The binder covers a mostly helical surface of an acyltransferase from Cyanobacteriota. One target helix presents small alanine and valine side chains among arginines, a glutamate, a histidine and a glutamine, while a second helical stretch adds tyrosines, an isoleucine and more arginines.

The target sequence, which may be a single domain of the enzyme: MLELLRHQIRCPGLPLAVYREVAAHLRQVPGVDVGLVSQTAASFDYHQSQVGGLWIQYADASDALSRERVNQILAYYQNRYGAWEAETSQEMP

The starting design, a 65-residue minibinder: SILKFLKEAIAILEKMEKEGGSEEEYEKVYDAVVDAFEKQPGIDILNEELFEAFHKATEIYEKLQ

Structure prediction before any mutation:
């Protein structure tokens, strides 16, 4: 049983510094780990130093308090920058 | 406290915004903010004052870029 509970989200146009800020807050939530998602383009980010989003991992998928707290944190930034988009590409063709 | 540290960082960044500062200097200050926050155990994760302070530092840093 692997930890397959990583959720990837992104906010279009969000600056790198804001992603770092969000990640710092999310790491304070008990049972939550988070990191920045690099651009998956295998190459050429010289023109833009871009982060493709965040991944979020819950130690206990049944922990509703951790998920609620994460959602509260994300809502703060959503009100300022726009909606978080879930990465749905886990259904690869 | 982390809040005191954040407010000191904001003051430094605000001074650089008004008087000018090198990219190296304000990048170092902001990196220290993020690092200090991540290393401070027991932070109240629902403390709105911390959200506002951290985000203020980020806004100034982004403006200085």
């Amino acid at each position: 049983m692997l930890e397959l509970l990583r959720h990837q989200i992104r906010c279009p146009g969000l600056p790198l510094a804001v992603y770092r800020e969000v990640a710092a807050h999310l790491r304070q939530v008990p049972g939550v780990d988070v990191g920045l998602v690099s651009q998956t383009a295998a190459s050429f980010d010289y023109h833009q130093s871009q982060v493709g989003g965040l991944w979020i991992q819950y130690a206990d998928a049944s922990d509703a308090l951790s998920r609620e707290r994460v959602n509260q944190i994300l809502a703060y930034y959503q009100n300022r920058y726009g909606a978080w988009e879930a990465e749905t590409s886990q259904e690869m063709p | 406290s982390i809040l005191k540290f954040l407010k000191e960082a904001i003051a430094i960044l605000e001074k650089m915004e008004k008087e000018g500062g090198s990219e190296e200097e304000y990048e170092k200050v902001y990196d220290a903010v993020v690092d200090a926050f991540e290393k401070q155990p027991g932070i109240d994760i629902l403390n709105e004052e911390l959200f506002e302070a951290f985000h203020k530092a980020t806004e100034i840093y982004e403006k200085l870029q």

All structures here are computed, and every verdict on binding is predicted from a modeled interface, not measured.

The binder initially meets the target through helix 2, helix 3 and the loop between them. On helix 2, D31 and E38 form salt bridges with target R20 and R27, and F37 lies against target A24, H25 and Q28. The loop's I43, I45 and L46 cover the area around target Q28 and R69. Helix 3 runs from F51, beside the target's tyrosines, to E62, beside target P15. Each mutant is built on and compared with the current lead, the best design so far, which at first is the starting design.

The first mutant combines D31N, F37Y, H55E and T58F, and it is predicted to bind far worse. It cannot be placed reliably on the target, so any explanation rests on the old contacts. D31N removes the charge that pairs with target R20. Binder H55 and T58 both hydrogen-bond to target E21, and putting an acid and a bulky ring beside that carboxylate is plausibly costly.

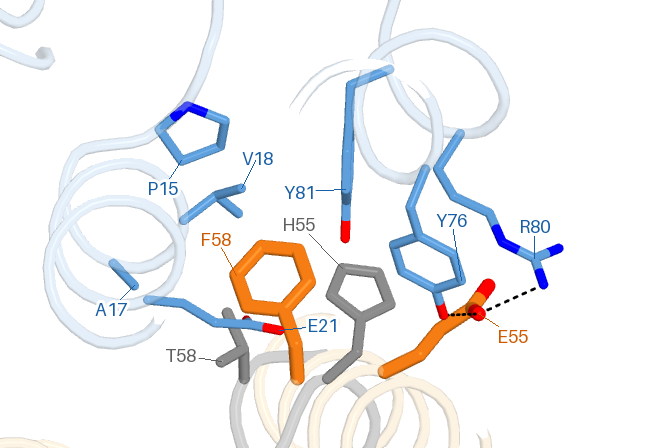
H55E and T58F near target A17, V18, E21, Y76, R80 and Y81, with old side chains in gray, new ones in orange and target residues in blue. The close-ups each come from a single predicted structure, whose polar contacts are dashed; the text counts only contacts that most of the models share.

With E38D and T58I, predicted affinity is much lower, and the binding mode is again uncertain. Aspartate keeps the charge of E38 but may fall short of target R27. Isoleucine keeps threonine's branching, which could suit target A17 and V18, but lacks the hydroxyl that bonds to target E21. Either change could be responsible.

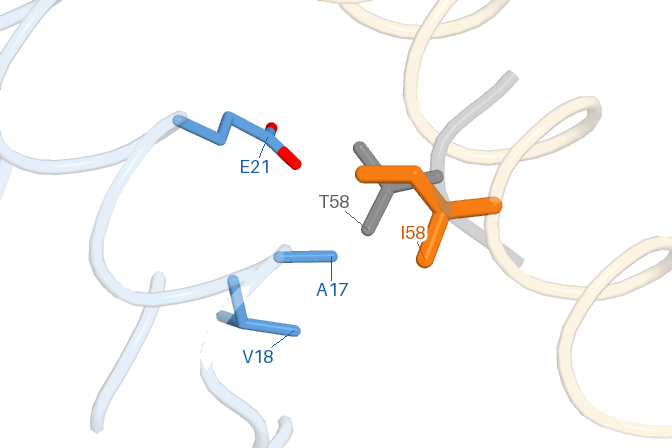
T58I beside target A17, V18 and E21.

E52W together with E62D is predicted to diminish binding. Binder E52 only grazes target Y76, and the tryptophan finds no lasting partner, while D62 keeps the contact with target P15. The losses appear elsewhere: binder I45, L46 and F51 part from target V29, R69 and I73, respectively. This suggests a shift in how the binder sits, though the local contacts do not show why.

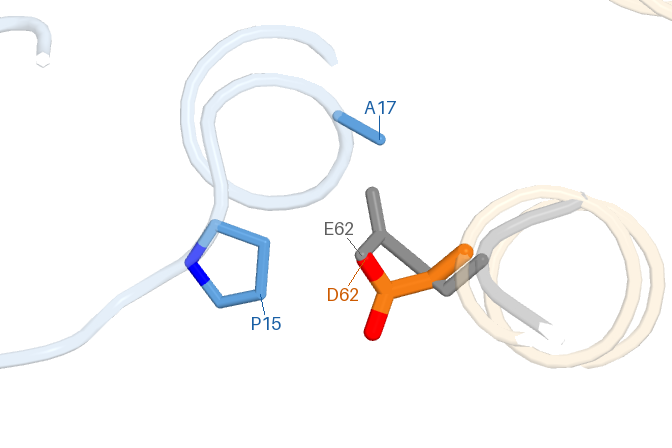
E62D beside target P15 and A17.

The set E38D, I45K, F54Y and E62D is predicted to be strongly deleterious, and it yields no dependable model of the complex. In the current lead, I45 rests against target Q28, V29 and R69, where a lysine might be repelled by the arginine. F54Y adds a hydroxyl to a ring already fitted against target E21, A24 and H25. Both shortened acids come from earlier unfavorable mutants, so the blame cannot be divided.

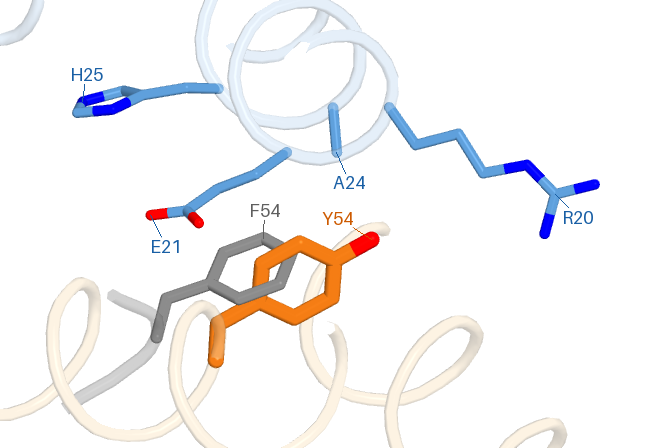
F54Y with target R20, E21, A24 and H25.

Pairing V34W with I45E is predicted to destabilize the complex severely. The new contacts are unresolved. Tryptophan is much larger than the valine that touches target R20 and may crowd it. Glutamate at 45 could in principle pair with target R69, but it also brings a charge to the nonpolar contact with target V29.

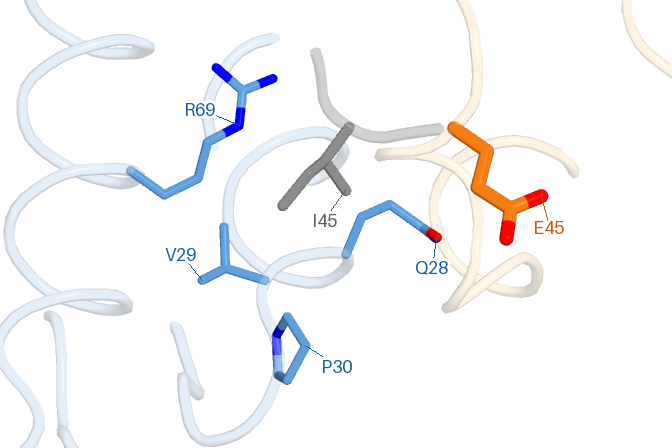
I45E, with the mutant laid onto the earlier design's pose, near target Q28, V29, P30 and R69.

A mutant carrying L46I, F51L, E52I and H55F is predicted to bind much worse, with no trustworthy placement on the target. Leucine shrinks the side chain at 51, which spans target H25, I73, Y76 and Y77. Phenylalanine keeps a ring at 55 but cannot make histidine's side-chain hydrogen bonds to target E21 and Y81. Added hydrophobicity does not appear to be enough on this face.

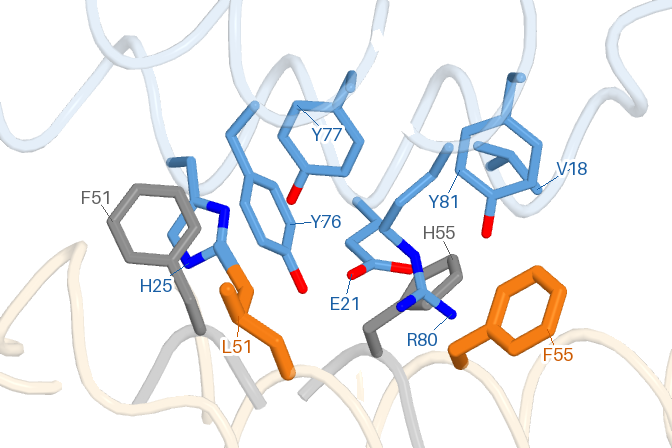
H55F and F51L among target E21, H25, Y76, Y77, R80 and Y81.

Predicted affinity is far lower for V34I, I45R, F51Y and F54L, and no clear binding mode emerges. Arginine at 45 would sit near target R69, and both binder phenylalanines on helix 3 that flank target H25 change at once. Lysine, glutamate and arginine at 45 all accompany large losses, which hints that charge is unwelcome there, although none is tested alone.

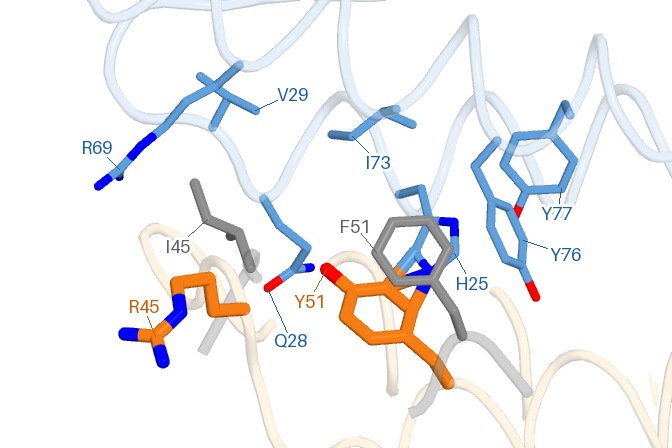
F51Y and I45R with target H25, Q28, V29, R69, I73, Y76 and Y77.

Y30Q, I45S, F51W and F54H are jointly predicted to be deleterious. Q30 loses the tyrosine's contact with target A17, including the hydrogen bond to its backbone. S45 trades nonpolar packing for a backbone hydrogen bond to target H25. W51 leaves the target's tyrosines to lie on its A24, H25 and Q28, and H54 retains only target E21. Binder F37 also loses target A24 and H25, and binder E38 loses A24, so the indole may be displacing helix 2.

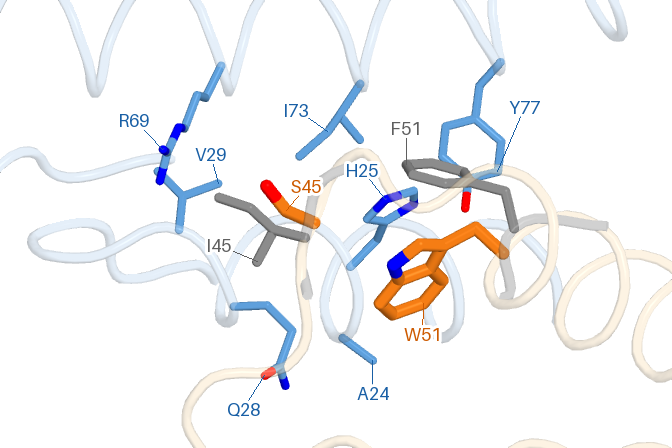
F51W and I45S with target A24, H25, Q28, V29, R69, I73 and Y77.

I45P and H55S are jointly predicted to boost binding. Proline keeps the contacts with target Q28 and V29, carries no charge and may stiffen the loop, although both it and binder L46 let go of target R69. Serine gives up histidine's broad packing but preserves the backbone hydrogen bond to target E21 and forms a hydrogen bond to target R80. A small, neutral polar group may fit between these opposite charges more easily than glutamate or phenylalanine. The backbone of binder Q40 also gains a bond to target Q28. Both mutations enter the current lead, their separate effects unknown.

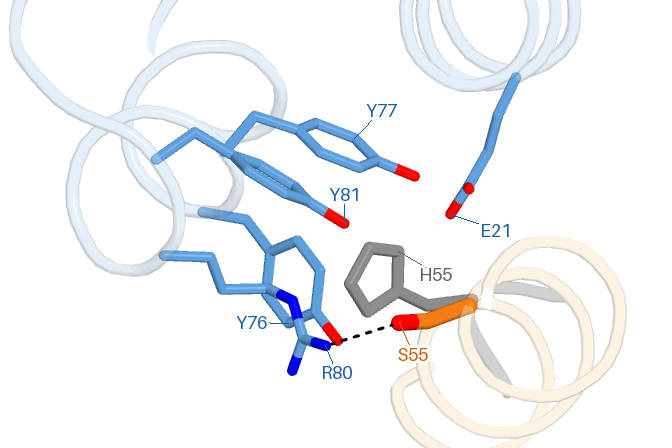
H55S among target E21, Y76, Y77, R80 and Y81.

Adding I43S and F54R is predicted to diminish binding sharply, leaving the complex poorly defined. Serine removes most of the side chain that leans on target Q28. Arginine at 54 might seem a match for target E21, but it must also occupy the space over target A24 and H25, where a charge may be hard to bury.

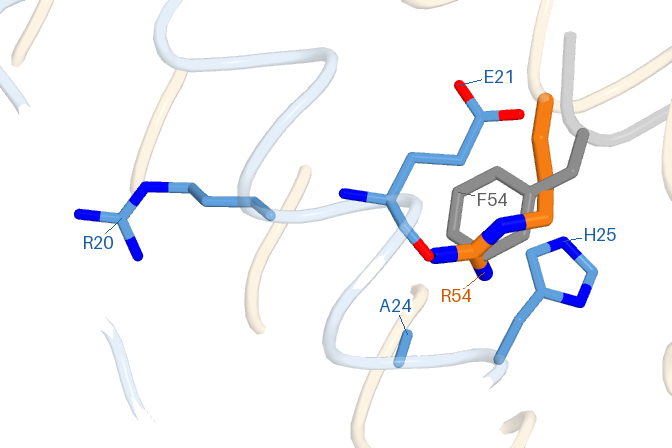
F54R with target R20, E21, A24 and H25.

The combination G21A, G42N, D44S and F51M is predicted to bind better. Where G42 has no stable contact, N42 lies against target P30 and R69 and hydrogen-bonds to that arginine through backbone and side chain. S44 only brushes target H25 and R69, and binder A21 stays off the interface. M51 keeps target H25, Y76 and Y77 but not I73. Elsewhere, binder E27 gains a salt bridge to target R20, binder Y30 shifts its packing from target A17 to R20, and the binder I43 backbone bonds to target H25. These gains may outweigh the packing lost at binder V34 and P45. All four mutations are carried forward.

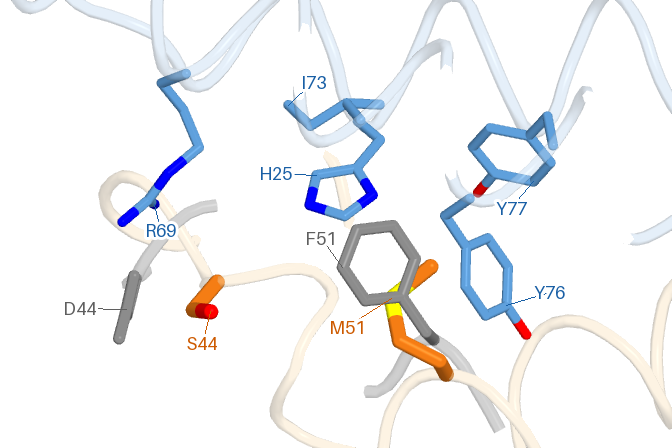
F51M and D44S with target H25, R69, I73, Y76 and Y77.

For Y30F with Q40T, predicted affinity is much lower. F30 touches target A17 and R20 but has no hydroxyl to bond to the A17 backbone. T40 makes a backbone hydrogen bond to target Q28, while binder F37 loses its packing against that residue and binder F54 loses target A24. The tyrosine hydroxyl may help hold helix 2 in register.

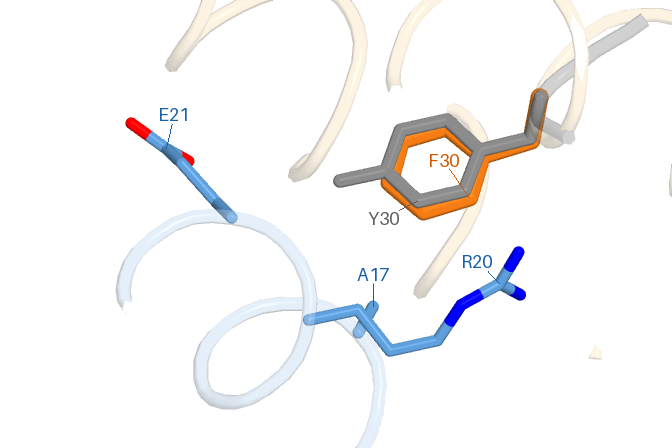
Y30F beside target A17, R20 and E21.

E17L plus F54M is predicted to stabilize the complex. Binder position 17, on helix 1, has no lasting target contact before or after. M54 keeps target E21 and gives up A24. Binder N42 now lies against target Q28 and V29 and hydrogen-bonds to Q28, while binder I43 loses its backbone bonds to target H25 and Q28 and binder F37 loses packing against Q28. Flexible methionine may let the interface resettle, but an indirect effect of L17 is also possible. The current lead takes on both.

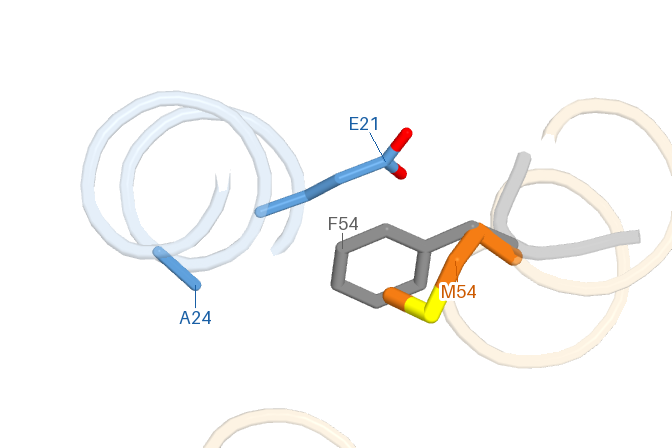
F54M beside target E21 and A24.

K4R with I10V is predicted to be neutral. Both are conservative changes on helix 1, and neither engages the target. The loop rearranges, with binder N42 moving from target Q28 toward R69 and binder I43 recovering its backbone bonds, so these arrangements may be similarly favorable. Neither mutation is kept.

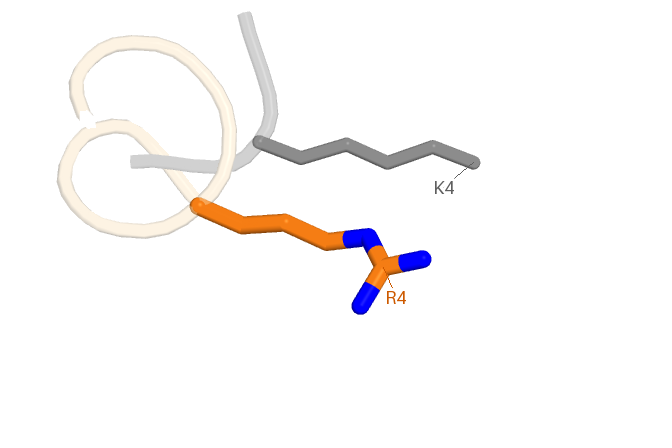
K4R on the binder, with no target residue near enough to be drawn.

Q40T and I43V leave predicted affinity about the same. Old and new side chains alike only skim the target, at Q28 and R69 respectively, and the current lead is unchanged. Because Q40T is tolerated here, Y30F becomes the likelier cause of the earlier loss, though the backgrounds differ.

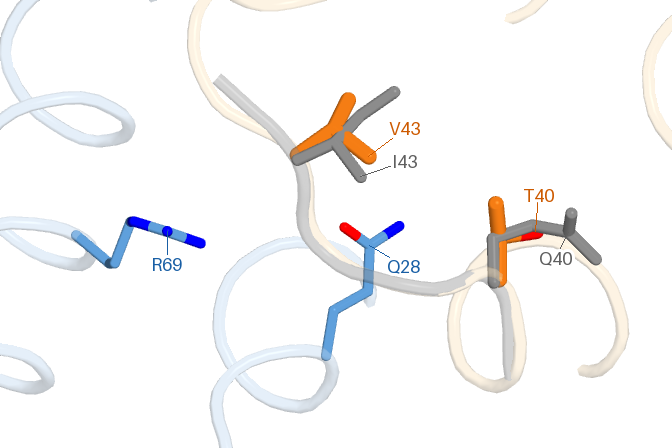
I43V and Q40T near target Q28 and R69.

The F37H and Q40M mutant is predicted to bind far worse. H37 still covers target A24 and H25 and adds a hydrogen bond to the target E21 backbone, and the M40 backbone bonds to target Q28. However, binder N42 loses its hold on target Q28 and V29. That loss, or the cost of burying a more polar ring, may outweigh the new hydrogen bonds.

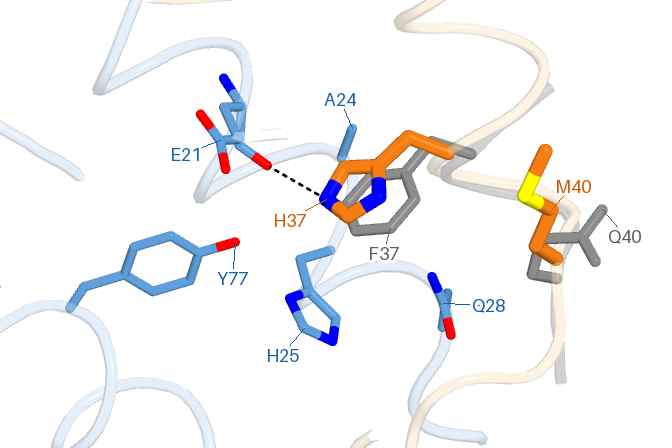
F37H and Q40M with target E21, A24, H25, Q28 and Y77.

F5R combined with V34L is predicted to have little effect on binding. Binder position 5 remains out of contact. Leucine at 34 settles against target R20 and A24, which valine hardly reaches, yet the extra packing brings no evident gain. The pair is not carried forward.

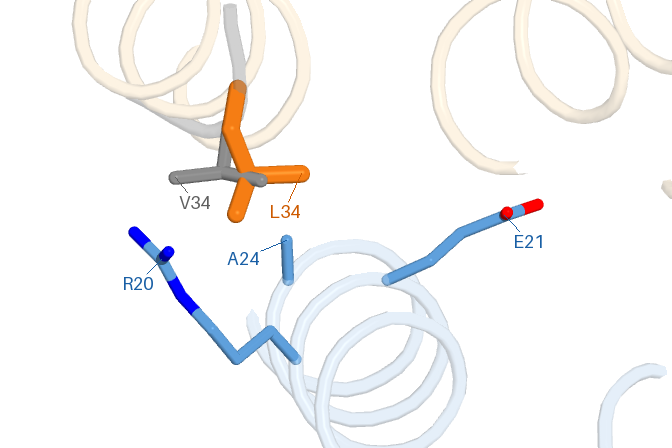
V34L beside target R20, E21 and A24.

D31H and N42R together are predicted to be highly deleterious. H31 loses the salt bridge to target R20 and finds no replacement. R42 merely grazes target Q28, whereas asparagine hydrogen-bonds to it and also touches target V29. Each mutation removes a polar anchor, so both may contribute.

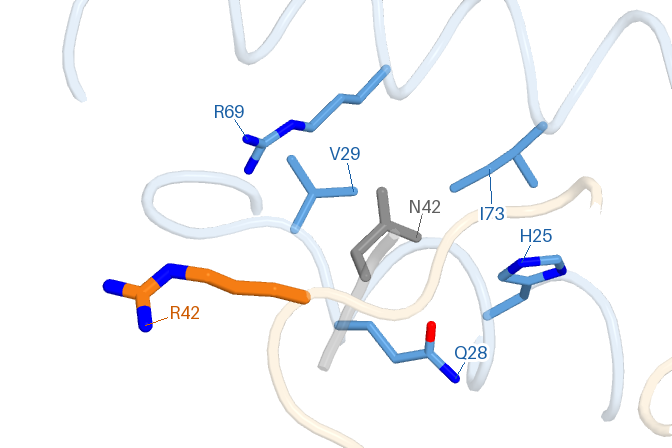
N42R near target H25, Q28, V29, R69 and I73.

The best design overall carries E17L, G21A, G42N, D44S, I45P, F51M, F54M and H55S. It is predicted to bind far better than the starting design, and its interface is modeled with confidence.

Its sequence: SILKFLKEAIAILEKMLKEGASEEEYEKVYDAVVDAFEKQPNISPLNEELMEAMSKATEIYEKLQ

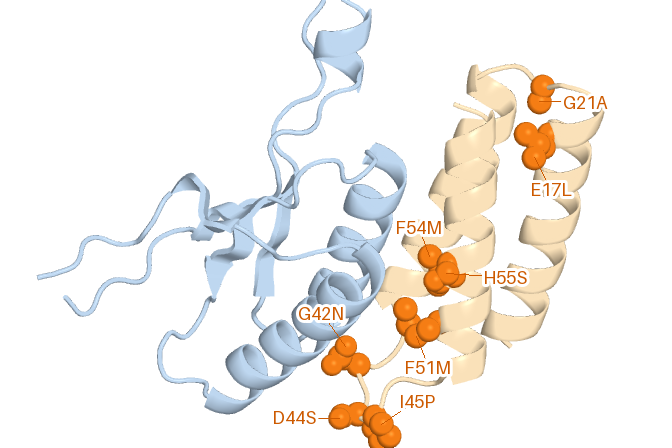
The whole final complex, with the target in pale blue, the binder in pale orange and side chains that differ from the start as orange spheres.

The predictions favor a nonpolar center bordered by well-matched polar groups. In the center, binder F37 covers target A24 and H25, binder L46 and M51 meet target H25 and Y76, and binder M54 lies along target E21. Around them, the binder's acids at 27 and 31 pair with target R20, and its glutamate at 38 pairs with target R27. Binder tyrosines at 30 and 61 also engage R20, threonine at 58 hydrogen-bonds to target E21 while touching A17 and V18, and asparagine at 42 bonds to target Q28. Binder E62 closes the edge at target P15. Proline at 45 and serine at 55 are favored as a pair, although neither is a main contact in the final model.

The predictions disfavor charge at binder position 45, arginine at 42 or 54, histidine at 37, larger aromatics at 51, shorter acids at 38 and 62, and loss of the acid at 31 or the hydroxyls at 30 and 58. Because every mutant changes several residues, each of these preferences is an inference. Taken together, they favor keeping the polar partners of target R20, E21, R27 and Q28 in place and filling the space between them with uncharged side chains that fit without crowding.